# An antibody Fv against a phage tail protein: interface review

The phage tail protein target: MFNFDLNHIENALKRERIANVGMAADFNEARKRPVQSPQLYVLPLDEDYDQAQSITGQDEYTITEIFAVMIVIPCIRGNKKSDEQIKQLRGQVKQAIAGLTFKPWQPIQLHRGRIVELNHATNNLIYQCQFKVTGHITVTTKAAL

The starting Fv: VH: QVQLQESGPGLVKPSETLSLTCTVSGFSVSDYALHWVRQAPGKGLEWLGVIHYGLFDWYNTPFTSRLTISVDTSKNQFSLKLSSVTAADTAVYYCARSQMESLKHWGQGTLVTVSS VL: EIVLTQSPDFQSVTPKEKVTITCRASQSIGKYLHWYQQKPDQSPKLLIKHATELVSGIPSRFSGSGSGTDFTLTINSLEAEDAATYYCQQADYFNTTFGQGTKLEIK

The two are predicted to dock like this:
Amino acid sequence: MFNFDLNHIENALKRERIANVGMAADFNEARKRPVQSPQLYVLPLDEDYDQAQSITGQDEYTITEIFAVMIVIPCIRGNKKSDEQIKQLRGQVKQAIAGLTFKPWQPIQLHRGRIVELNHATNNLIYQCQFKVTGHITVTTKAAL
Amino acid sequence: QVQLQESGPGLVKPSETLSLTCTVSGFSVSDYALHWVRQAPGKGLEWLGVIHYGLFDWYNTPFTSRLTISVDTSKNQFSLKLSSVTAADTAVYYCARSQMESLKHWGQGTLVTVSS
Amino acid sequence: EIVLTQSPDFQSVTPKEKVTITCRASQSIGKYLHWYQQKPDQSPKLLIKHATELVSGIPSRFSGSGSGTDFTLTINSLEAEDAATYYCQQADYFNTTFGQGTKLEIK
């Protein structure tokens, strides 16, 4: 209700069969060792609240949540296949997620995409696809004790 | 009222480990991305790294072999360890909290001098 | 790595004049650039976020513009307390860089 359920994103990515999908608990440790095949991870990043005044004595908030789909692929230096693979994968992720609507949240918007790291020790390339989702909630004014 | 305060020794010998603690109040260290930034005397700001407890940590590339950032949720603190220090690591060290990508809340900074 | 280059490094300015400071990114960063003010012996203070959004409590004489690779901080009528060093910052949740700084002094 007050929080966007990132399981929706995990399920959407799994339904499209783009690559293996994990969540935040898996990402930080998984990125520190070589991956054998493309991996996707769904991470919460941030949230913000903006309050609007209410004429009816109820407070209205806009909730903005930022999350990412992290794309981790094996990347050997000088290998053109990795460049094409990341281009294909980030396109598939954006196509699968942008515009999805899970009421009462507004349709998911693109936020930012960029390479986060090319790690020569692990040969991992990490690309982030960030998304923004916005919800509106009404909070009834309550008297203190 | 969000507050951050750095603490630690002001003098560290070369080749030893610099250790700093940031004590926070008005929020939990587990809820926000938390940063270390330093500034050598007369120089600009240099980002060292970030930790978001339970989610990720990430260090600036020159520091990946020497830097550790960790969180103590029971004390509402996060800390910095920088190993094998030299005179080049003499700086004011700031802790900071990000929100929506920017660093809105900063500690007052603590000077650490690396000298024999 | 994204490099931010500020211009100028130093500027001597007269009160009540308009001042501009530029920041150039080595690659496009969209609107994800932030401006900070740092007075001597103080921690940095956030002025503007997302290139153009004035932070609450910051005087309206400060404004920001730009997107992509070219960004500008403007002080429309300089006051004596605006003498400080100004930094641009690009940030996402994993990697952050600062420009080298622009020092403003009062003539």

The site spans a set of strands and a neighbouring helix. The target's strands present acidic Asp46 and Asp48, hydrophobic Leu45, Met70 and Val116, and a basic stretch around Arg112 and Arg114. Its helix adds Phe27, Asn28, Arg31 and Lys32.

Antibody residues are labelled heavy or light, and numbering is sequential along each chain. All structures and effects on binding described here are computed predictions, not measurements.

## The light-chain loops and the basic stretch

The first mutant changes light Asp92 to Trp. This CDR-L3 aspartate lies against target Arg112 and Arg114, forming a salt bridge with Arg114 and a hydrogen bond with Gln128. Predicted affinity is much lower, and the change is dropped. No reliable bound structure emerges, but a bulky, neutral ring probably suits these arginines poorly compared with a small acid.

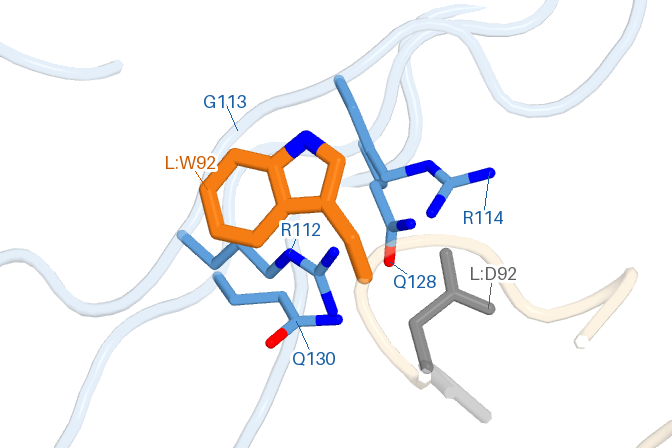
Light Asp92 to Trp, overlaid on the earlier pose, with the old side chain gray, the new one orange and target residues, including Arg112, Arg114 and Gln128, blue. Throughout, dashed lines are the polar contacts of just the one model drawn; a bond that most other predictions lack is treated as absent in the text.

The next mutant combines light Tyr32 to Lys, Tyr93 to Val and Asn95 to Met. Light Tyr32 hydrogen-bonds to target His111 and rests against it and Arg112. Light Tyr93 touches target Leu45 and hydrogen-bonds to Asp46, while light Asn95 only grazes target Arg114. This mutant is expected to be a much weaker binder and is set aside. Its placement is uncertain. Losing aromatic surface and adding positive charge near an arginine could both hurt, though the changes cannot be separated.

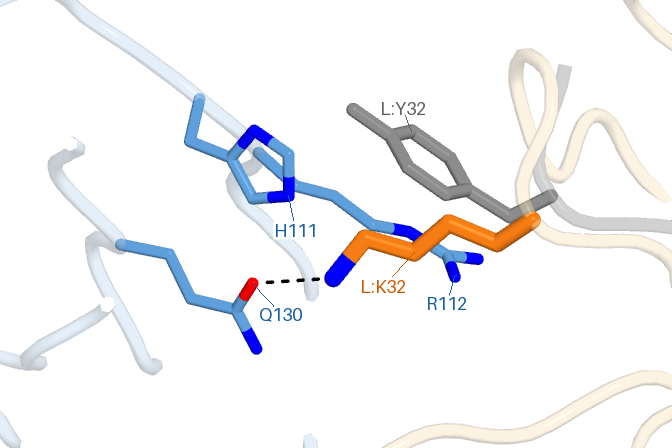
Light Tyr32 to Lys, beside target His111, Arg112 and Gln130.

## The helix and the strand carrying Asp46

Heavy Asp57 to Pro, Met100 to Ile and Glu101 to Asp come together. Heavy Asp57 makes backbone hydrogen bonds with target Asn28 and Arg31, and salt bridges with Arg31 and Lys32. Heavy Met100 lies across target Asp46, Asp48 and Ile66, and heavy Glu101 hydrogen-bonds to target His111. Predicted affinity falls far below that of the starting design, which stays in place. The complex cannot be modelled with confidence. Proline removes a charge and may distort CDR-H2, but either CDR-H3 change could also contribute.

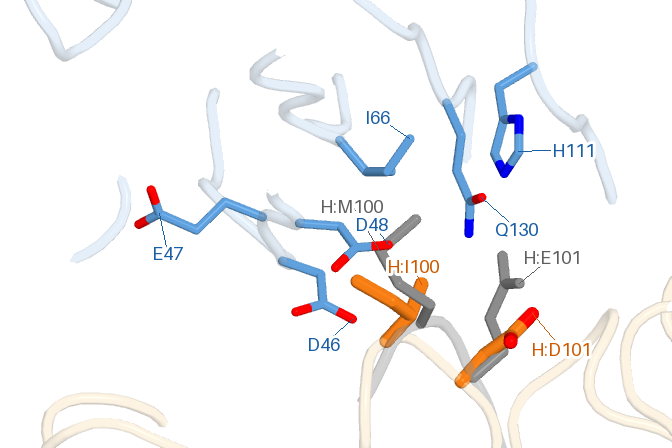
Heavy Met100 to Ile and Glu101 to Asp, overlaid on the earlier pose near target Asp46, Asp48, Ile66 and His111.

Another mutant changes light Ala91 to Gln, Tyr93 to Lys and Asn95 to Gly. The alanine has a backbone hydrogen bond with target Arg112, the tyrosine meets target Leu45 and Asp46, and the asparagine brushes target Arg114. A much weaker binder is expected, so none is kept. With no dependable pose, crowding, lost aromatic packing and a looser CDR-L3 are only possible explanations.

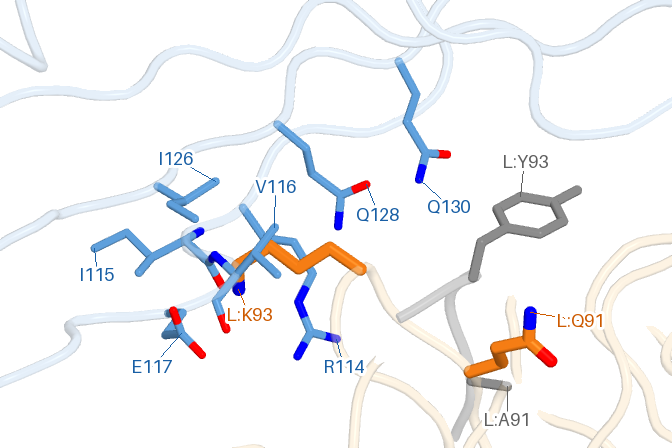
Light Tyr93 to Lys and Ala91 to Gln, overlaid on the earlier pose near target Arg114, Val116 and Gln128.

Heavy Ser98 to Asn alters a CDR-H3 residue with no consistent target contact. Predicted affinity is higher, and this becomes the best design so far. The asparagine hydrogen-bonds to target Asp46, and light Tyr93 gains packing against target Gln130. The longer amide probably reaches an acid that serine cannot.

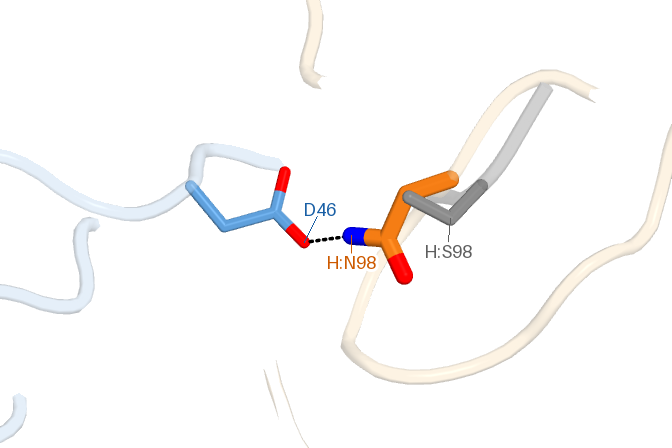
Heavy Ser98 to Asn, beside target Asp46.

On that background, heavy Asp57 to Gly joins light Asp92 to Glu and Tyr93 to Phe. Heavy Asp57 engages the target helix, and light Tyr93 hydrogen-bonds to target Asp46. Light Asp92 here pairs with target Arg112 and Arg114 and hydrogen-bonds to Gln128 and Gln130. Predicted affinity is much lower, and the set is discarded. No trustworthy pose shows why, although each change could disturb a polar contact.

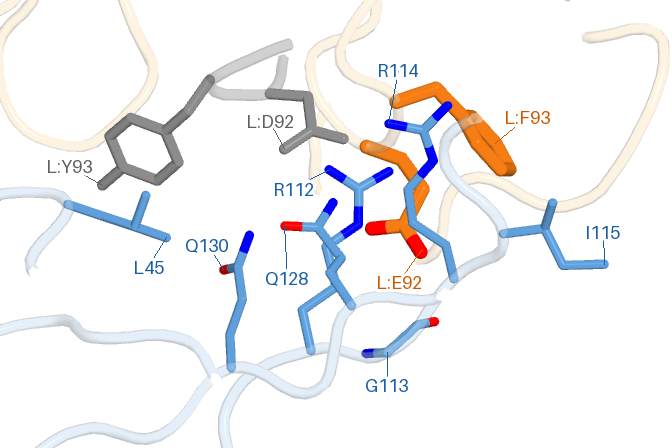
Light Asp92 to Glu and Tyr93 to Phe, overlaid on the earlier pose near target Leu45, Arg112, Arg114 and Gln128.

## CDR-H3 and CDR-L3 across the strands

Heavy Met100 to Ile is next tried alone. The methionine makes a backbone hydrogen bond with target Asp46 and covers Asp46, Asp48 and Ile66. The mutant is expected to be a weaker binder, so methionine stays. Isoleucine keeps the aspartate contacts but misses target Ile66, while heavy Leu55 picks up target Ala24. The shorter, branched side chain seems to lack the necessary reach.

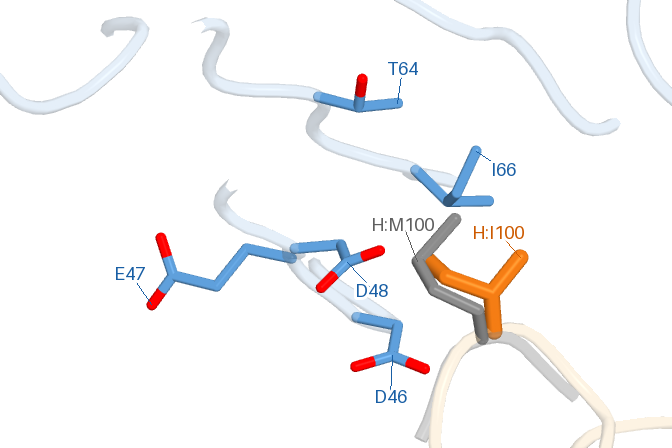
Heavy Met100 to Ile, among target Asp46, Asp48, Thr64 and Ile66.

Heavy Glu101 to Ile replaces the acid that hydrogen-bonds to target His111. Predicted affinity is lower, and glutamate is retained. Isoleucine instead makes a backbone hydrogen bond with target Asp46. Farther away, heavy Phe56 leaves target Asn28 and heavy Asp57 loses its salt bridge with target Lys32. The new bond apparently does not make up for the lost contacts.

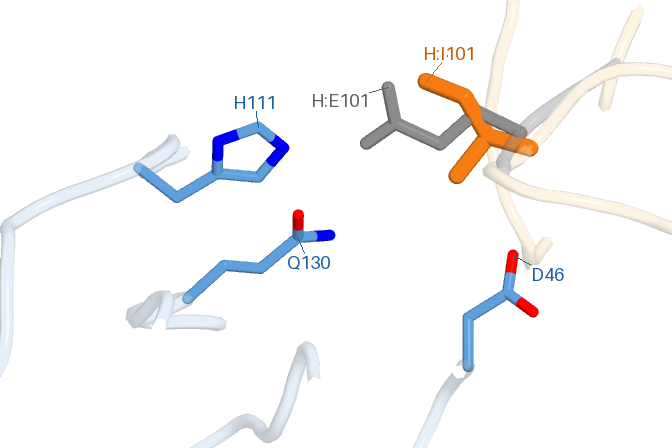
Heavy Glu101 to Ile, near target Asp46, His111 and Gln130.

Heavy Met100 to Asn puts a short amide where methionine spans target Asp46, Asp48 and Ile66. The expected result is a much weaker binder, which is not carried forward. Its bound arrangement is unresolved. Taken with the isoleucine mutant, this suggests that both length and nonpolar surface matter here.

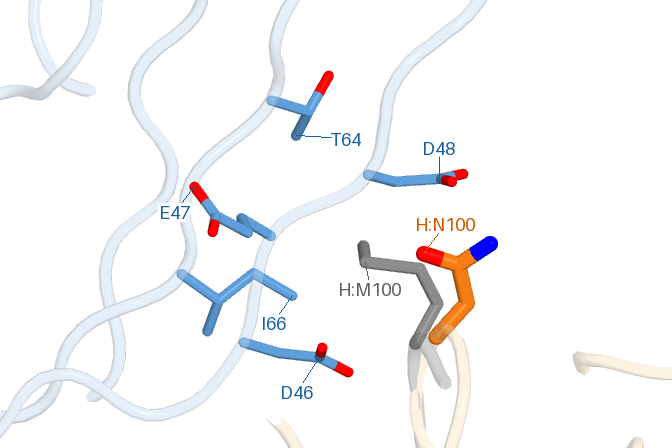
Heavy Met100 to Asn, overlaid on the earlier pose near target Asp46, Asp48 and Ile66.

Light Asp92 to Glu, now alone, lengthens the acid that meets target Arg112, Arg114, Gln128 and Gln130. Predicted affinity is much lower, so aspartate remains. New contacts cannot be assigned reliably. Since glutamate keeps the charge yet fares poorly, as tryptophan does, this position probably depends on aspartate's compact geometry.

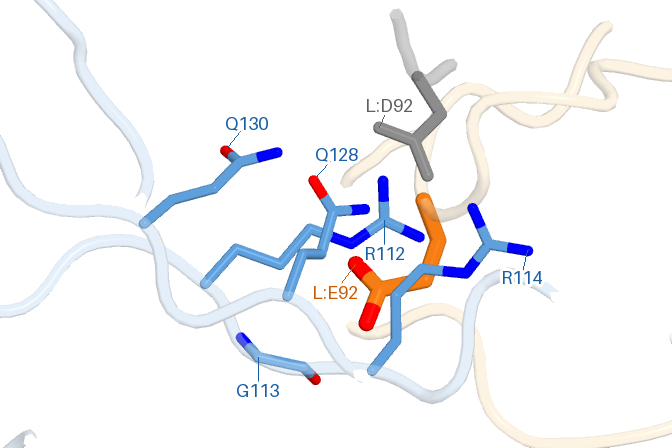
Light Asp92 to Glu, overlaid on the earlier pose near target Arg112, Arg114, Gln128 and Gln130.

Heavy Asn98 to Tyr exchanges the amide bonded to target Asp46 for a ring. Predicted affinity is essentially unchanged, and the best design so far keeps asparagine. Tyrosine only skims target Asp46, and light Asp92 loses its salt bridge with target Arg112. The contacts do not explain this tolerance, which suggests that the hydrogen bond is not the only way to improve on serine.

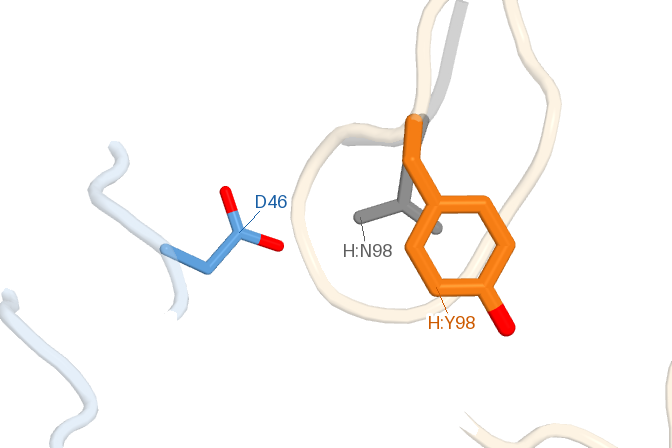
Heavy Asn98 to Tyr, beside target Asp46.

## The light-chain aromatics and the interface periphery

Light Tyr32 to Phe removes the hydroxyl from a CDR-L1 residue that hydrogen-bonds to the backbone of target His111 and lies against His111 and Arg112. The mutant is expected to be a stronger binder and becomes the best design so far. The ring keeps its packing without the bond, while light Tyr93 loses touch with target Gln130. The hydroxyl appears dispensable, but these contacts do not account for the gain.

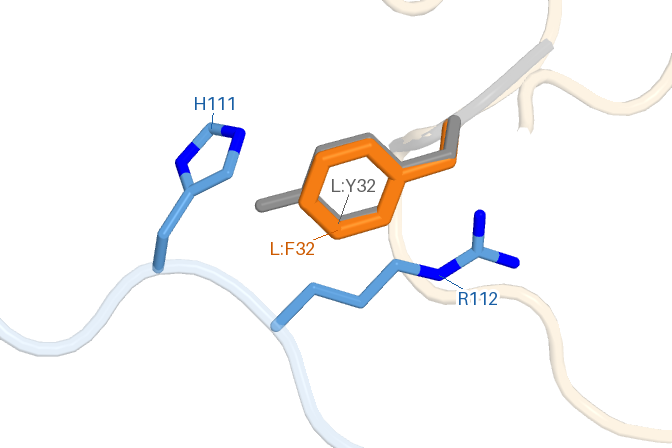
Light Tyr32 to Phe, beside target His111 and Arg112.

Heavy Ala33 to Ser, heavy Leu34 to Trp and light Thr96 to Ser change residues with no lasting target contact. Predicted affinity is higher, and all three are carried forward. The new residues do not steadily touch the target either. However, heavy Phe56 now meets target Leu43 and light Asp92 gains backbone hydrogen bonds with target Gln128 and Gln130, while heavy Asp57 loses its bridge to target Lys32. The loops may settle differently, though no single change can be credited.

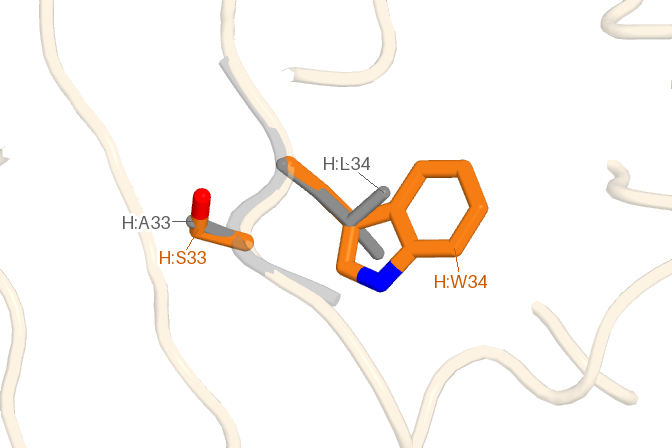
Heavy Ala33 to Ser and Leu34 to Trp, with no target residue close enough to draw.

Light Phe94 to Pro replaces the ring seated against target Leu45, Met70, Val116 and Gln128. Predicted affinity is much lower, and phenylalanine stays. Proline reaches only target Val116. Light Asp92 trades its backbone bonds to the target glutamines for packing and a salt bridge with Arg112, and heavy Met100 shifts its packing from target Asp46 to Glu47. Proline likely leaves the hydrophobic patch underfilled and reshapes the loop.

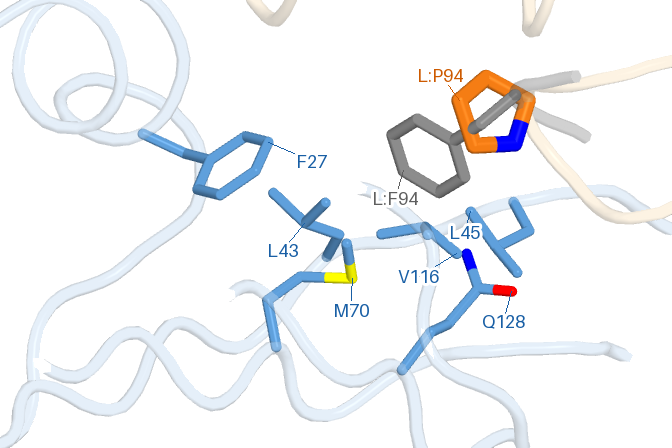
Light Phe94 to Pro, among target Leu45, Met70, Val116 and Gln128.

Light Phe32 to Tyr restores the hydroxyl on the ring lying against target His111 and Arg112. Predicted affinity is about the same, so phenylalanine is retained. Tyrosine packs against the same residues, without its earlier hydrogen bond. The ring seems to be what counts, with any advantage for phenylalanine depending on the surrounding sequence.

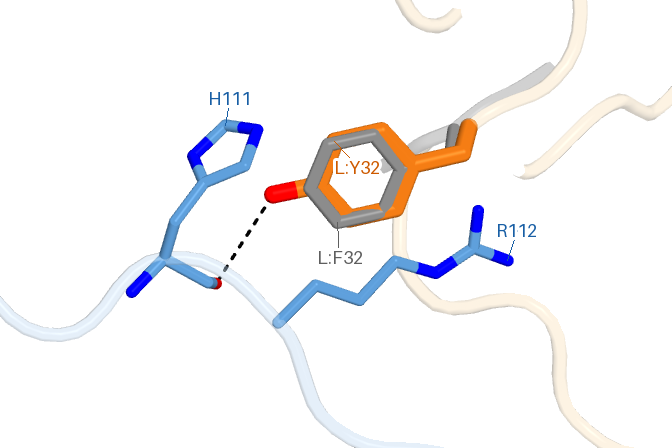
Light Phe32 to Tyr, beside target His111 and Arg112.

## The whole interface

The best design overall: VH: QVQLQESGPGLVKPSETLSLTCTVSGFSVSDYSWHWVRQAPGKGLEWLGVIHYGLFDWYNTPFTSRLTISVDTSKNQFSLKLSSVTAADTAVYYCARNQMESLKHWGQGTLVTVSS VL: EIVLTQSPDFQSVTPKEKVTITCRASQSIGKFLHWYQQKPDQSPKLLIKHATELVSGIPSRFSGSGSGTDFTLTINSLEAEDAATYYCQQADYFNSTFGQGTKLEIK

It carries heavy Ala33 to Ser, Leu34 to Trp and Ser98 to Asn, with light Tyr32 to Phe and Thr96 to Ser. Its interface is confidently modelled, and its predicted affinity is much higher than the starting design's.

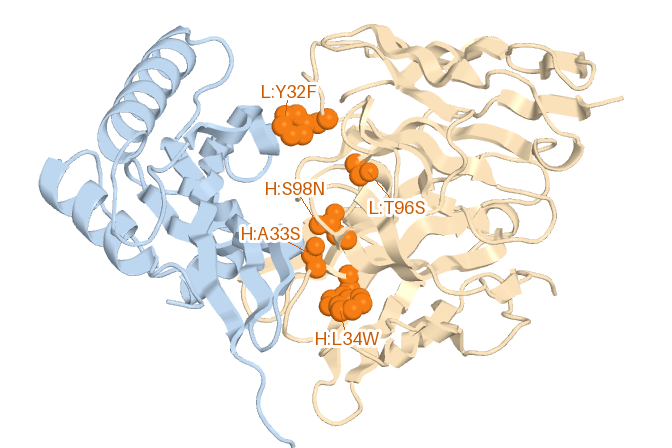
The final complex, with the target pale blue, the antibody pale orange and side chains that differ from the start as orange spheres.

The predictions favor a short acid at light 92 beside target Arg114, and an aromatic ring at light 94 over target Leu45, Met70 and Val116. They also favor a long nonpolar side chain at heavy 100 reaching target Ile66, and glutamate at heavy 101 facing target His111. Light 32 accepts Phe or Tyr, and heavy 98 accepts Asn or Tyr. The changes at heavy 33, heavy 34 and light 96 are supported only as a set.

Heavy Asp57 and light Tyr93 hold polar contacts with target Arg31 and Asp46 respectively, and look worth keeping, though neither is changed alone. Heavy Phe56 and Trp58 pack around target Phe27 but are untested. The predictions argue most strongly against enlarging light Asp92, even with its charge preserved, putting proline at light 94, or placing a short polar residue at heavy 100.